The starting design was a 114-residue nanobody, set against a helical patch and the adjoining loops of an archaeal glutaredoxin domain-containing protein.

Target sequence: MDVTIYTKKDCDRCKAMKEFLNKYDISYTEKDIMNPEVGSELVKNDYITEHFCDENECIVITPVINIDGKWMYKEFFGINGFAEYRAKRFFNIG

Starting nanobody: QVQLVESGGGLVQVGGSLRLSCVVSGSIFYLSRIGWYRQAPGKRREMVADIKYNGKPNYAGSVKGRFTISRDNAKKTSYLQMNNVKPEDTGVYYCRLNSKESYWGQGTQVTVSS

Predicted complex (target, then binder):
């Protein structure tokens, strides 16, 4: 399972996701959207621009998650932020 | 703190060319729409061109085919190439960075002489 998370500084949702991944010993790659190469890659992706951007600004919400080539967010986050029960269900954690 | 600095303005003859630059600091430039606006004396500030984070440009009808907007994300810079300029292109040109808030530069004067 190839997990990549796209994060930024001072992101509570990013911290919660990383804490979960670390707690359950799930390996991941972290990419900082403050890095111009990372950000420029994301804004050229049609799925990202359709689901993670608005008219004026891209990446309006973090973290952006890619697992085995699939872009994800709602699988781990609800209206109140990080939803641990959704993450446990996704990663098959009992 | 976000800062925008325009440069490249000046005197240009009708039919001539001029290139404006806007250098942005203190922001995640490549994630935001950036644009150029202009204001002639006694007139309202109007959109000239803007360019989205994905590089898609948009132009006012009065400049389409004559002006080209571009961006260099590595240099955090937007360019406005003004070709075949007309007297009505005279004014102060401002760059604008759209994010959660709008940020403006101080402006650079373009004067088209006959």
């Amino acid at each position: 399972m190839d997990v990549t998370i796209y994060t930024k500084k001072d992101c509570d949702r990013c911290k919660a996701m990383k804490e979960f991944l670390n707690k359950y010993d799930i390996s991941y790659t972290e990419k900082d959207i403050m890095n111009p190469e990372v950000g420029s890659e994301l804004v050229k992706n049609d799925y990202i621009t359709e689901h993670f951007c608005d008219e004026n600004e891209c990446i309006v919400i973090t973290p952006v998650i890619n697992i085995d080539g699939k872009w994800m967010y709602k699988e781990f986050f609800g209206i109140n932020g990080f939803a641990e029960y959704r993450a446990k269900r996704f990663f098959n954690i009992g | 703190q976000v800062q925008l600095v325009e440069s490249g303005g000046g005197l240009v003859q009708v039919g001539g060319s001029l290139r404006l630059s806007c250098v942005v600091s203190g922001s995640i430039f490549y994630l935001s729409r950036i644009g150029w606006y202009r204001q002639a004396p006694g007139k309202r500030r109007e959109m000239v061109a803007d360019i989205k984070y994905n590089g898609k440009p948009n132009y006012a009808g009065s400049v389409k085919g004559r002006f080209t907007i571009s961006r260099d994300n590595a240099k955090k810079t937007s360019y406005l190439q003004m070709n075949n300029v007309k007297p009505e292109d005279t004014g102060v040109y401002y760059c604008r960075l759209n994010s959660k808030e709008s940020y403006w530069g101080q402006g650079t004067q373009v004067t088209v002489s006959s």

Residues are numbered sequentially along each chain, not by an antibody scheme. All structures were predicted, and the effect of each edit on binding was calculated rather than measured.

The nanobody's first binding loop, CDR1, supplied much of the interface. Its Ile28 and Tyr30 lay beside target Met34, while Leu31 and Arg33 made backbone-to-backbone hydrogen bonds with target Cys58 and Asn56, respectively. Tyr53 in CDR2 rested against the target's Val43, Thr49 and the loop from Cys53 to Cys58, and Asn98 in CDR3 met target Asn56. Each variant was built from, and compared with, the best design at that point, called the parent sequence.

## Variant 1: Y30H

Y30H, in CDR1, outperformed the starting design in silico and became the parent sequence. Tyrosine had hydrogen-bonded to the backbone of target Ile33 and Met34. Histidine kept the Ile33 bond, still lay against Pro36 and Gly39, and now packed on Met34. Binder Leu31 also reached target Ile33, so the smaller ring may have let the loop settle more snugly.

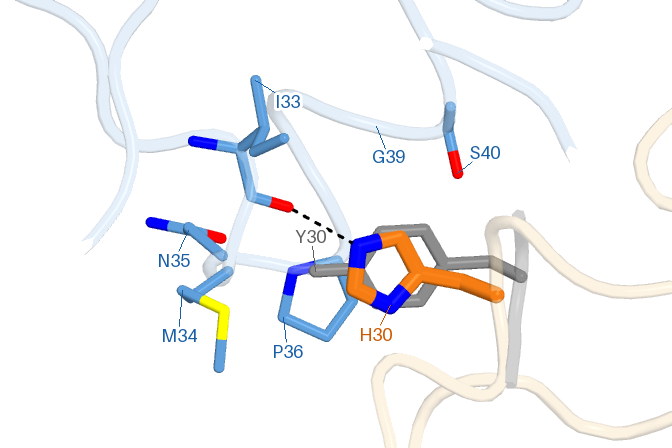
Y30H, with the old side chain in gray, the new one in orange, and target residues including Ile33, Met34 and Pro36 in blue. Throughout, dashed lines are the polar contacts of just the one model drawn; the text follows the consensus of the predictions, so the two can differ.

## Variant 2: H30W

With H30W, computed binding went down. Tryptophan covered target Met34, Asn35, Pro36 and Gly39 but lost the hydrogen bond to Ile33. A new salt bridge between binder Arg33 and target Glu55 did not compensate. A well-placed polar group seemed to matter more here than extra ring surface, and His30 stayed.

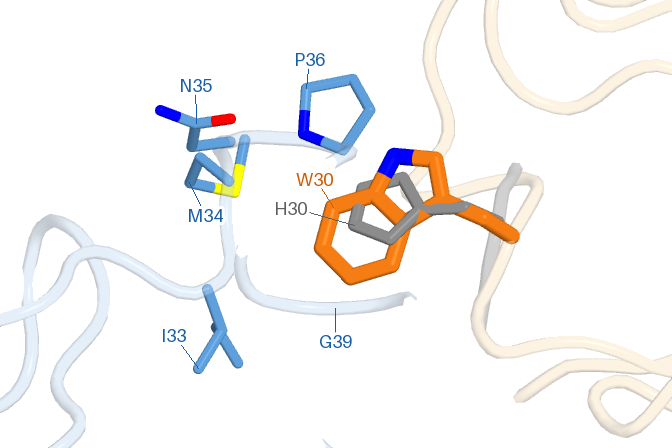
H30W beside target Ile33, Met34, Asn35, Pro36 and Gly39.

## Variant 3: I28Q

The CDR1 edit I28Q left computed binding about level and was not kept. Glutamine leaned on target Met34 as isoleucine had, suggesting that this contact did not require a purely hydrophobic side chain. Elsewhere, binder Asn73 gained a hydrogen bond to target Ser40, while binder Leu31 lost packing against target Ile33 and Cys58.

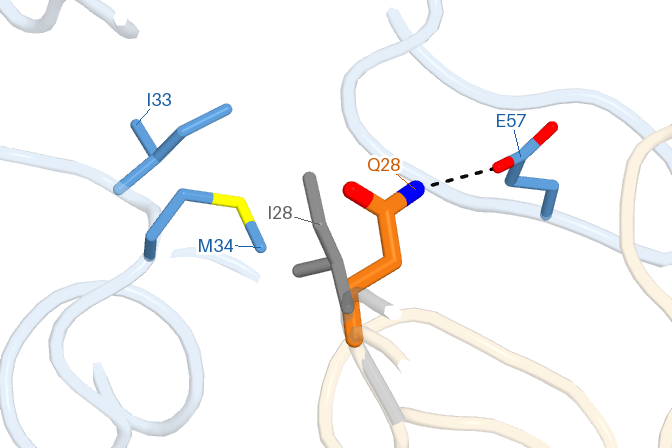
I28Q with target Ile33, Met34 and Glu57.

## Variant 4: L31D, S32G, N98G

Together, L31D, S32G and N98G underperformed the parent sequence by a wide margin in silico, and the nanobody could not be placed reliably. Leu31 had sat among target Ile33, Gly39, Cys58 and Ile59, largely nonpolar surroundings where aspartate's charge would probably be costly. The glycines also removed side chains near target Asn56 and may have loosened their loops.

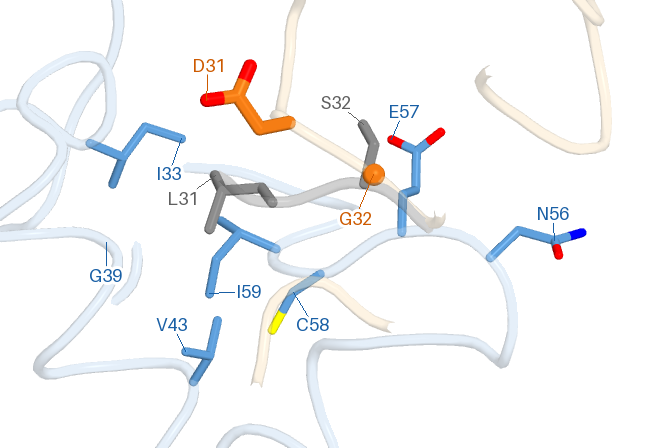
L31D and S32G overlaid on the parent pose, near target Ile33, Asn56 and Cys58.

## Variant 5: Y53W

Y53W, in CDR2, roughly matched the parent sequence in silico. Tryptophan retained the packing on target Val43 and the neighboring loop, added Glu55, and exchanged a hydrogen bond to the Asp54 backbone for one to Thr49. The trade was apparently even, and Tyr53 remained.

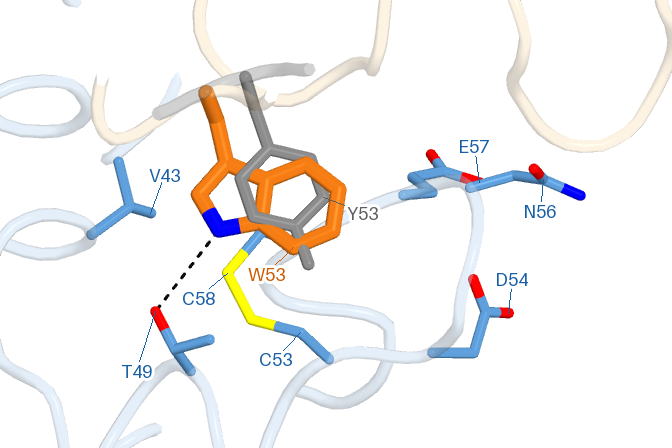
Y53W among target Val43, Thr49, Asp54 and Cys58.

## Variant 6: H30N, L31W, R33S

Computed binding fell steeply with H30N, L31W and R33S, and no dependable pose emerged. Serine removed the arginine side chain that had rested on target Asn56, and asparagine offered less surface to target Met34 and Pro36. Tryptophan may also have been too bulky for Leu31's place, but these effects could not be separated.

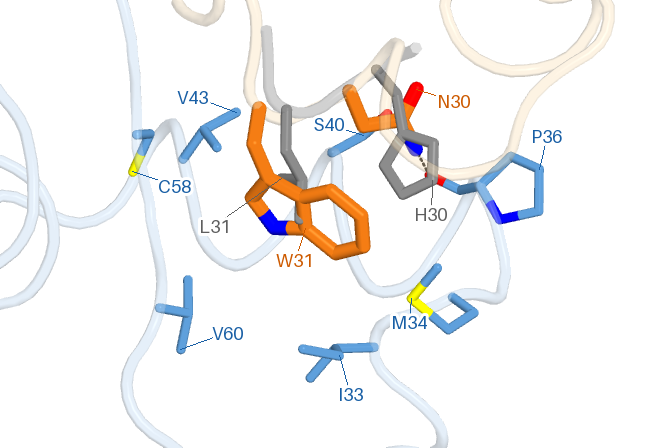
L31W and H30N with target Ile33, Met34, Val43 and Cys58.

## Variant 7: S32Q, Y53P, S99P

Computed binding rose with S32Q, Y53P and S99P, and all three entered the parent sequence. Ser32 had only grazed target Asn56, whereas Gln32 packed against target Glu57. Pro53 gave up tyrosine's hydrogen bond and much of its reach but still met target Val43 and Cys58. Pro99 stayed at the margin.

Binder Asn73 and Asn98 also gained hydrogen bonds to target Ser40 and Asn56, respectively. Proline restricts backbone motion and might have steadied the binding loops, though no single edit could be credited.

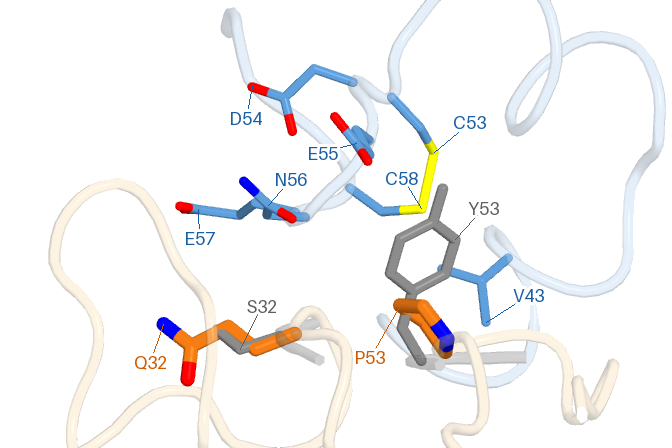
Y53P and S32Q beside target Val43, Glu57 and Cys58.

## Variant 8: L31V, R33L, P53H

The variant carrying L31V, R33L and P53H did far worse in silico, leaving its placement uncertain. Valine shortened the side chain facing target Ile33 and Ile59, and leucine lacked arginine's polar end beside target Glu55 and Asn56. Histidine put a polar ring where proline had met target Val43. Any of these could have contributed.

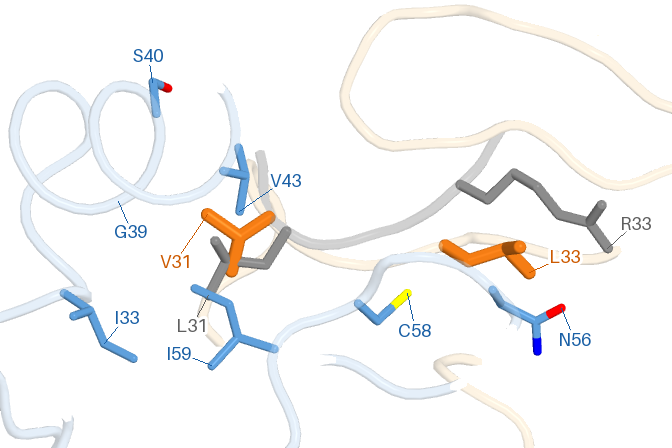
L31V and R33L with target Ile33, Asn56 and Ile59.

## Variant 9: L31F, P57T, P99A

L31F, P57T and P99A outperformed the parent sequence in silico and were carried forward. Phe31 preserved leucine's backbone bond to target Cys58 and its contacts with Ile33 and Gly39, while trading Ile59 for packing on Val43, Cys58 and Val60. The broader ring plausibly filled this hydrophobic patch better.

Binder position 57 had no lasting target contact before or after, and position 99 remained peripheral. Binder Lys100 gained a backbone hydrogen bond to target Glu57, although Gln32 lost its packing there and Asn98 its bond to target Asn56.

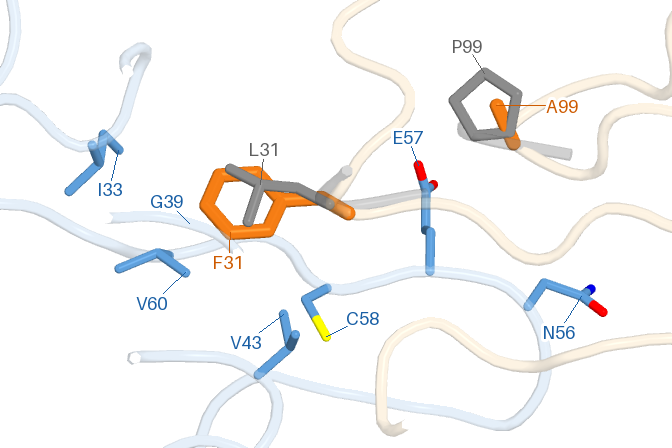
L31F and P99A with target Ile33, Val43, Glu57, Cys58 and Val60.

## Variant 10: I28Y, F31W, P53R

Combining I28Y, F31W and P53R sent computed binding sharply down, with no trustworthy model of the complex. Tryptophan may have overfilled Phe31's site, and arginine brought a long, charged chain to where proline had touched target Val43 and Cys58. The part played by tyrosine, replacing the isoleucine beside target Met34, was unclear.

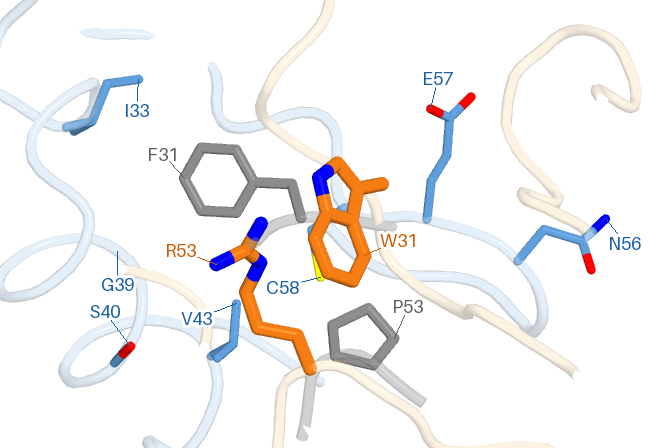
F31W and P53R overlaid on the parent pose, near target Ile33, Val43 and Cys58.

## Variant 11: H30Y, F31L, K100S

H30Y, F31L and K100S underperformed heavily in silico. Tyr30 added a hydrogen bond to the backbone of target Met34, but Leu31 packed only against target Gly39 and Ile59. Ser100 lost the backbone bond to target Glu57, even as binder Gln32 formed its own hydrogen bond to that residue. The added polar contacts apparently could not offset the losses.

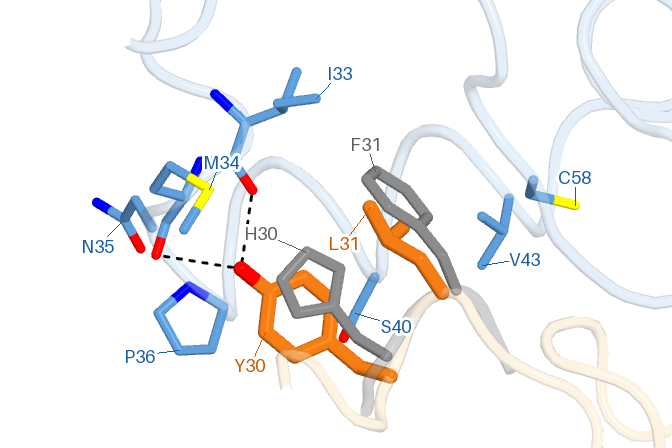
F31L and H30Y beside target Ile33, Met34, Val43 and Cys58.

## Variant 12: H30L

On its own, H30L produced a large drop in computed binding. Leucine still touched target Pro36 and Gly39, but it lost the Met34 packing, and its side chain could not hydrogen-bond to Ile33. Binder Phe31 also shifted from target Val60 to Ile59. Together with H30W, this suggested that the target backbone here favored a polar partner.

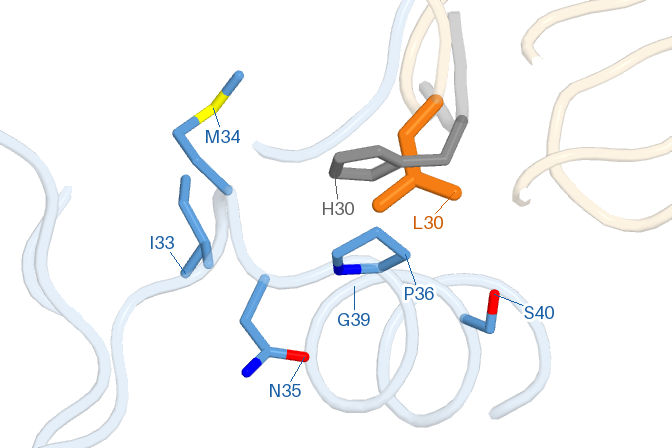
H30L with target Ile33, Met34, Pro36 and Gly39.

## Variant 13: I28H, F31L, P53L

With I28H, F31L and P53L, the nanobody fell far behind the parent sequence in silico and found no convincing position. The edits altered the side chain on target Met34, removed the ring reaching target Val60, and freed the backbone at binder position 53. Poorer packing around target Val43, which both Phe31 and Pro53 had touched, was one possible cause.

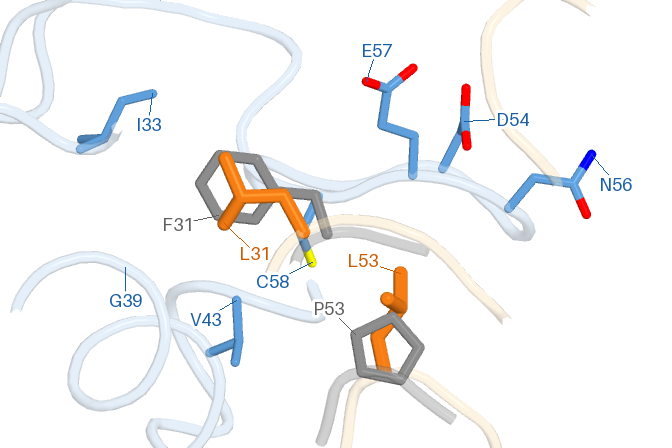
F31L and P53L near target Ile33, Val43 and Cys58.

## Variant 14: F31L, Q32S, P53Y

F31L, Q32S and P53Y restored three starting residues, and computed binding went down. Tyr53 recovered its broad contact with the target loop and its bond to the Asp54 backbone, while Ser32 merely brushed the target, as glutamine had. Leu31 lost hold of target Val43 and Val60, which may have outweighed what tyrosine regained.

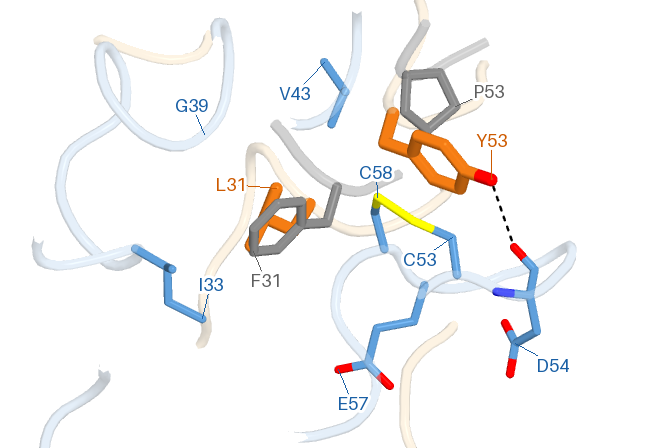
F31L and P53Y among target Ile33, Val43, Asp54 and Cys58.

## Variant 15: I28F, H30W, F31K

The CDR1 edits I28F, H30W and F31K greatly underperformed in silico, and the binding pose was unresolved. Trp30 had already proved unfavorable alone. Here it came with a larger neighbor by target Met34 and a lysine whose charge probably suited target Ile33, Val43 and Val60 poorly.

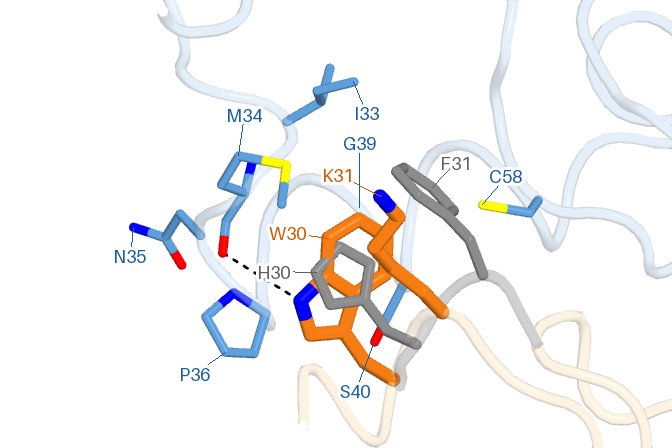
H30W and F31K with target Ile33, Met34, Pro36 and Cys58.

## Variant 16: H30M, F31K, R33T

After H30M, F31K and R33T, computed binding was much lower and no reliable arrangement appeared. Methionine could not donate histidine's hydrogen bond to target Ile33, lysine again replaced a hydrophobic ring, and threonine had less reach than arginine along target Asn56. Several CDR1 contacts were probably disturbed at once.

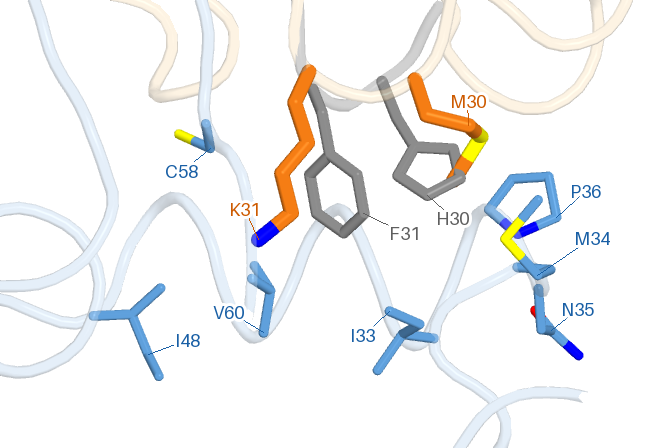
F31K and H30M overlaid on the parent pose, near target Ile33, Met34 and Val60.

## Variant 17: F31L

F31L alone underperformed the parent sequence in silico. Leucine maintained the backbone bond to target Cys58 and picked up Ile59, but surrendered the packing on Val43, Cys58 and Val60. This isolated the value of phenylalanine and supported the idea that its ring had contributed to the gain in variant 9.

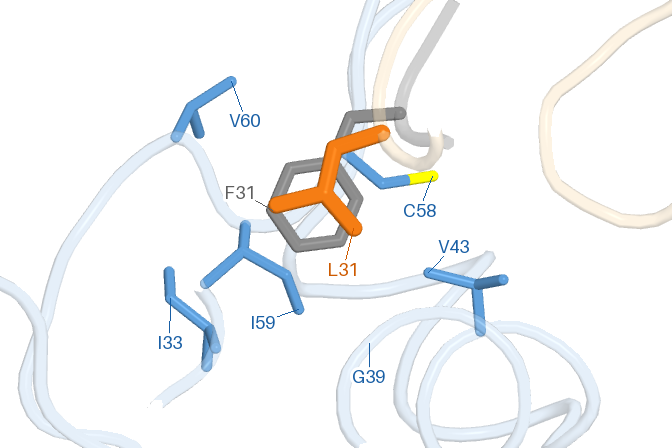
F31L beside target Val43, Cys58, Ile59 and Val60.

## Variant 18: I28V, R33I, N54Y

I28V, R33I and N54Y lowered computed binding greatly, and the complex could not be modelled with confidence. Binder Asn54 had only skimmed target Val43, Lys44 and Thr49, so tyrosine might have crowded that helical surface. Losing arginine beside target Asn56 was also a plausible cause, and valine trimmed the side chain facing target Met34.

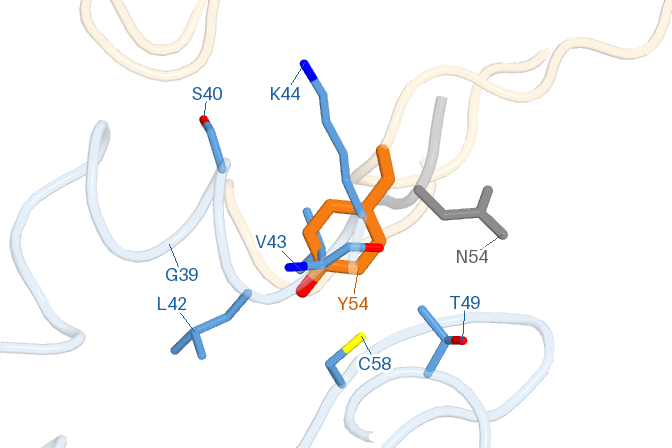
N54Y overlaid on the parent pose, near target Val43, Lys44 and Thr49.

## Variant 19: F31H, K52L, A99S

In silico, F31H, K52L and A99S fell far short of the parent sequence and gave no credible pose. Binder Lys52 and Ala99 had made only glancing contact with the target's Glu55 to Glu57 stretch. That made histidine, smaller and more polar than phenylalanine, the likeliest cause, although it was not tested alone.

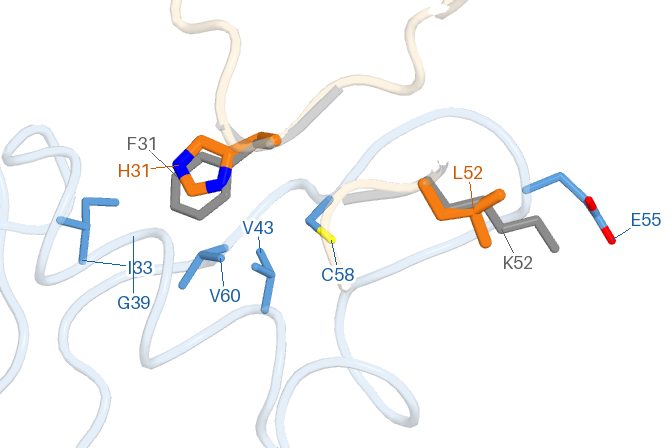
F31H and K52L overlaid on the parent pose, near target Val43, Glu55 and Val60.

## The final design and what the target favors

The best design was variant 9, which differed from the start by Y30H, L31F, S32Q, Y53P, P57T and S99A. It far outperformed the starting design in silico, and its interface was predicted with moderate confidence.

Final sequence: QVQLVESGGGLVQVGGSLRLSCVVSGSIFHFQRIGWYRQAPGKRREMVADIKPNGKTNYAGSVKGRFTISRDNAKKTSYLQMNNVKPEDTGVYYCRLNAKESYWGQGTQVTVSS

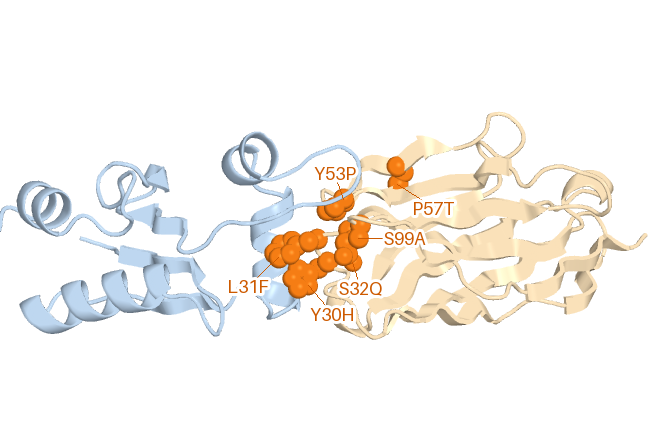
The final complex, with the target in pale blue, the binder in pale orange and the side chains that differ from the start as orange spheres.

The predictions favored an interface carried by CDR1. At binder position 30, they preferred histidine, a compact ring able to hydrogen-bond to the backbone of target Ile33 while packing on Met34 and Pro36. At position 31, they preferred phenylalanine, a nonpolar ring spanning target Ile33, Val43 and Val60, with its backbone paired to Cys58. Binder Arg33, against target Asn56, looked worth keeping, though it was only ever replaced alongside other edits.

The surrounding positions seemed more tolerant. Binder position 28 accepted isoleucine or glutamine, and position 53 met target Val43 and Cys58 with tyrosine, tryptophan or proline. Framework Asn73 and CDR3 residues Asn98 and Lys100 added support at target Ser40, Asn56 and Glu57, respectively.

The predictions argued most directly against leucine or tryptophan at position 30 and against returning to leucine at 31. With less certainty, because the evidence came from combined edits, they also favored keeping charged, polar or oversized side chains out of position 31.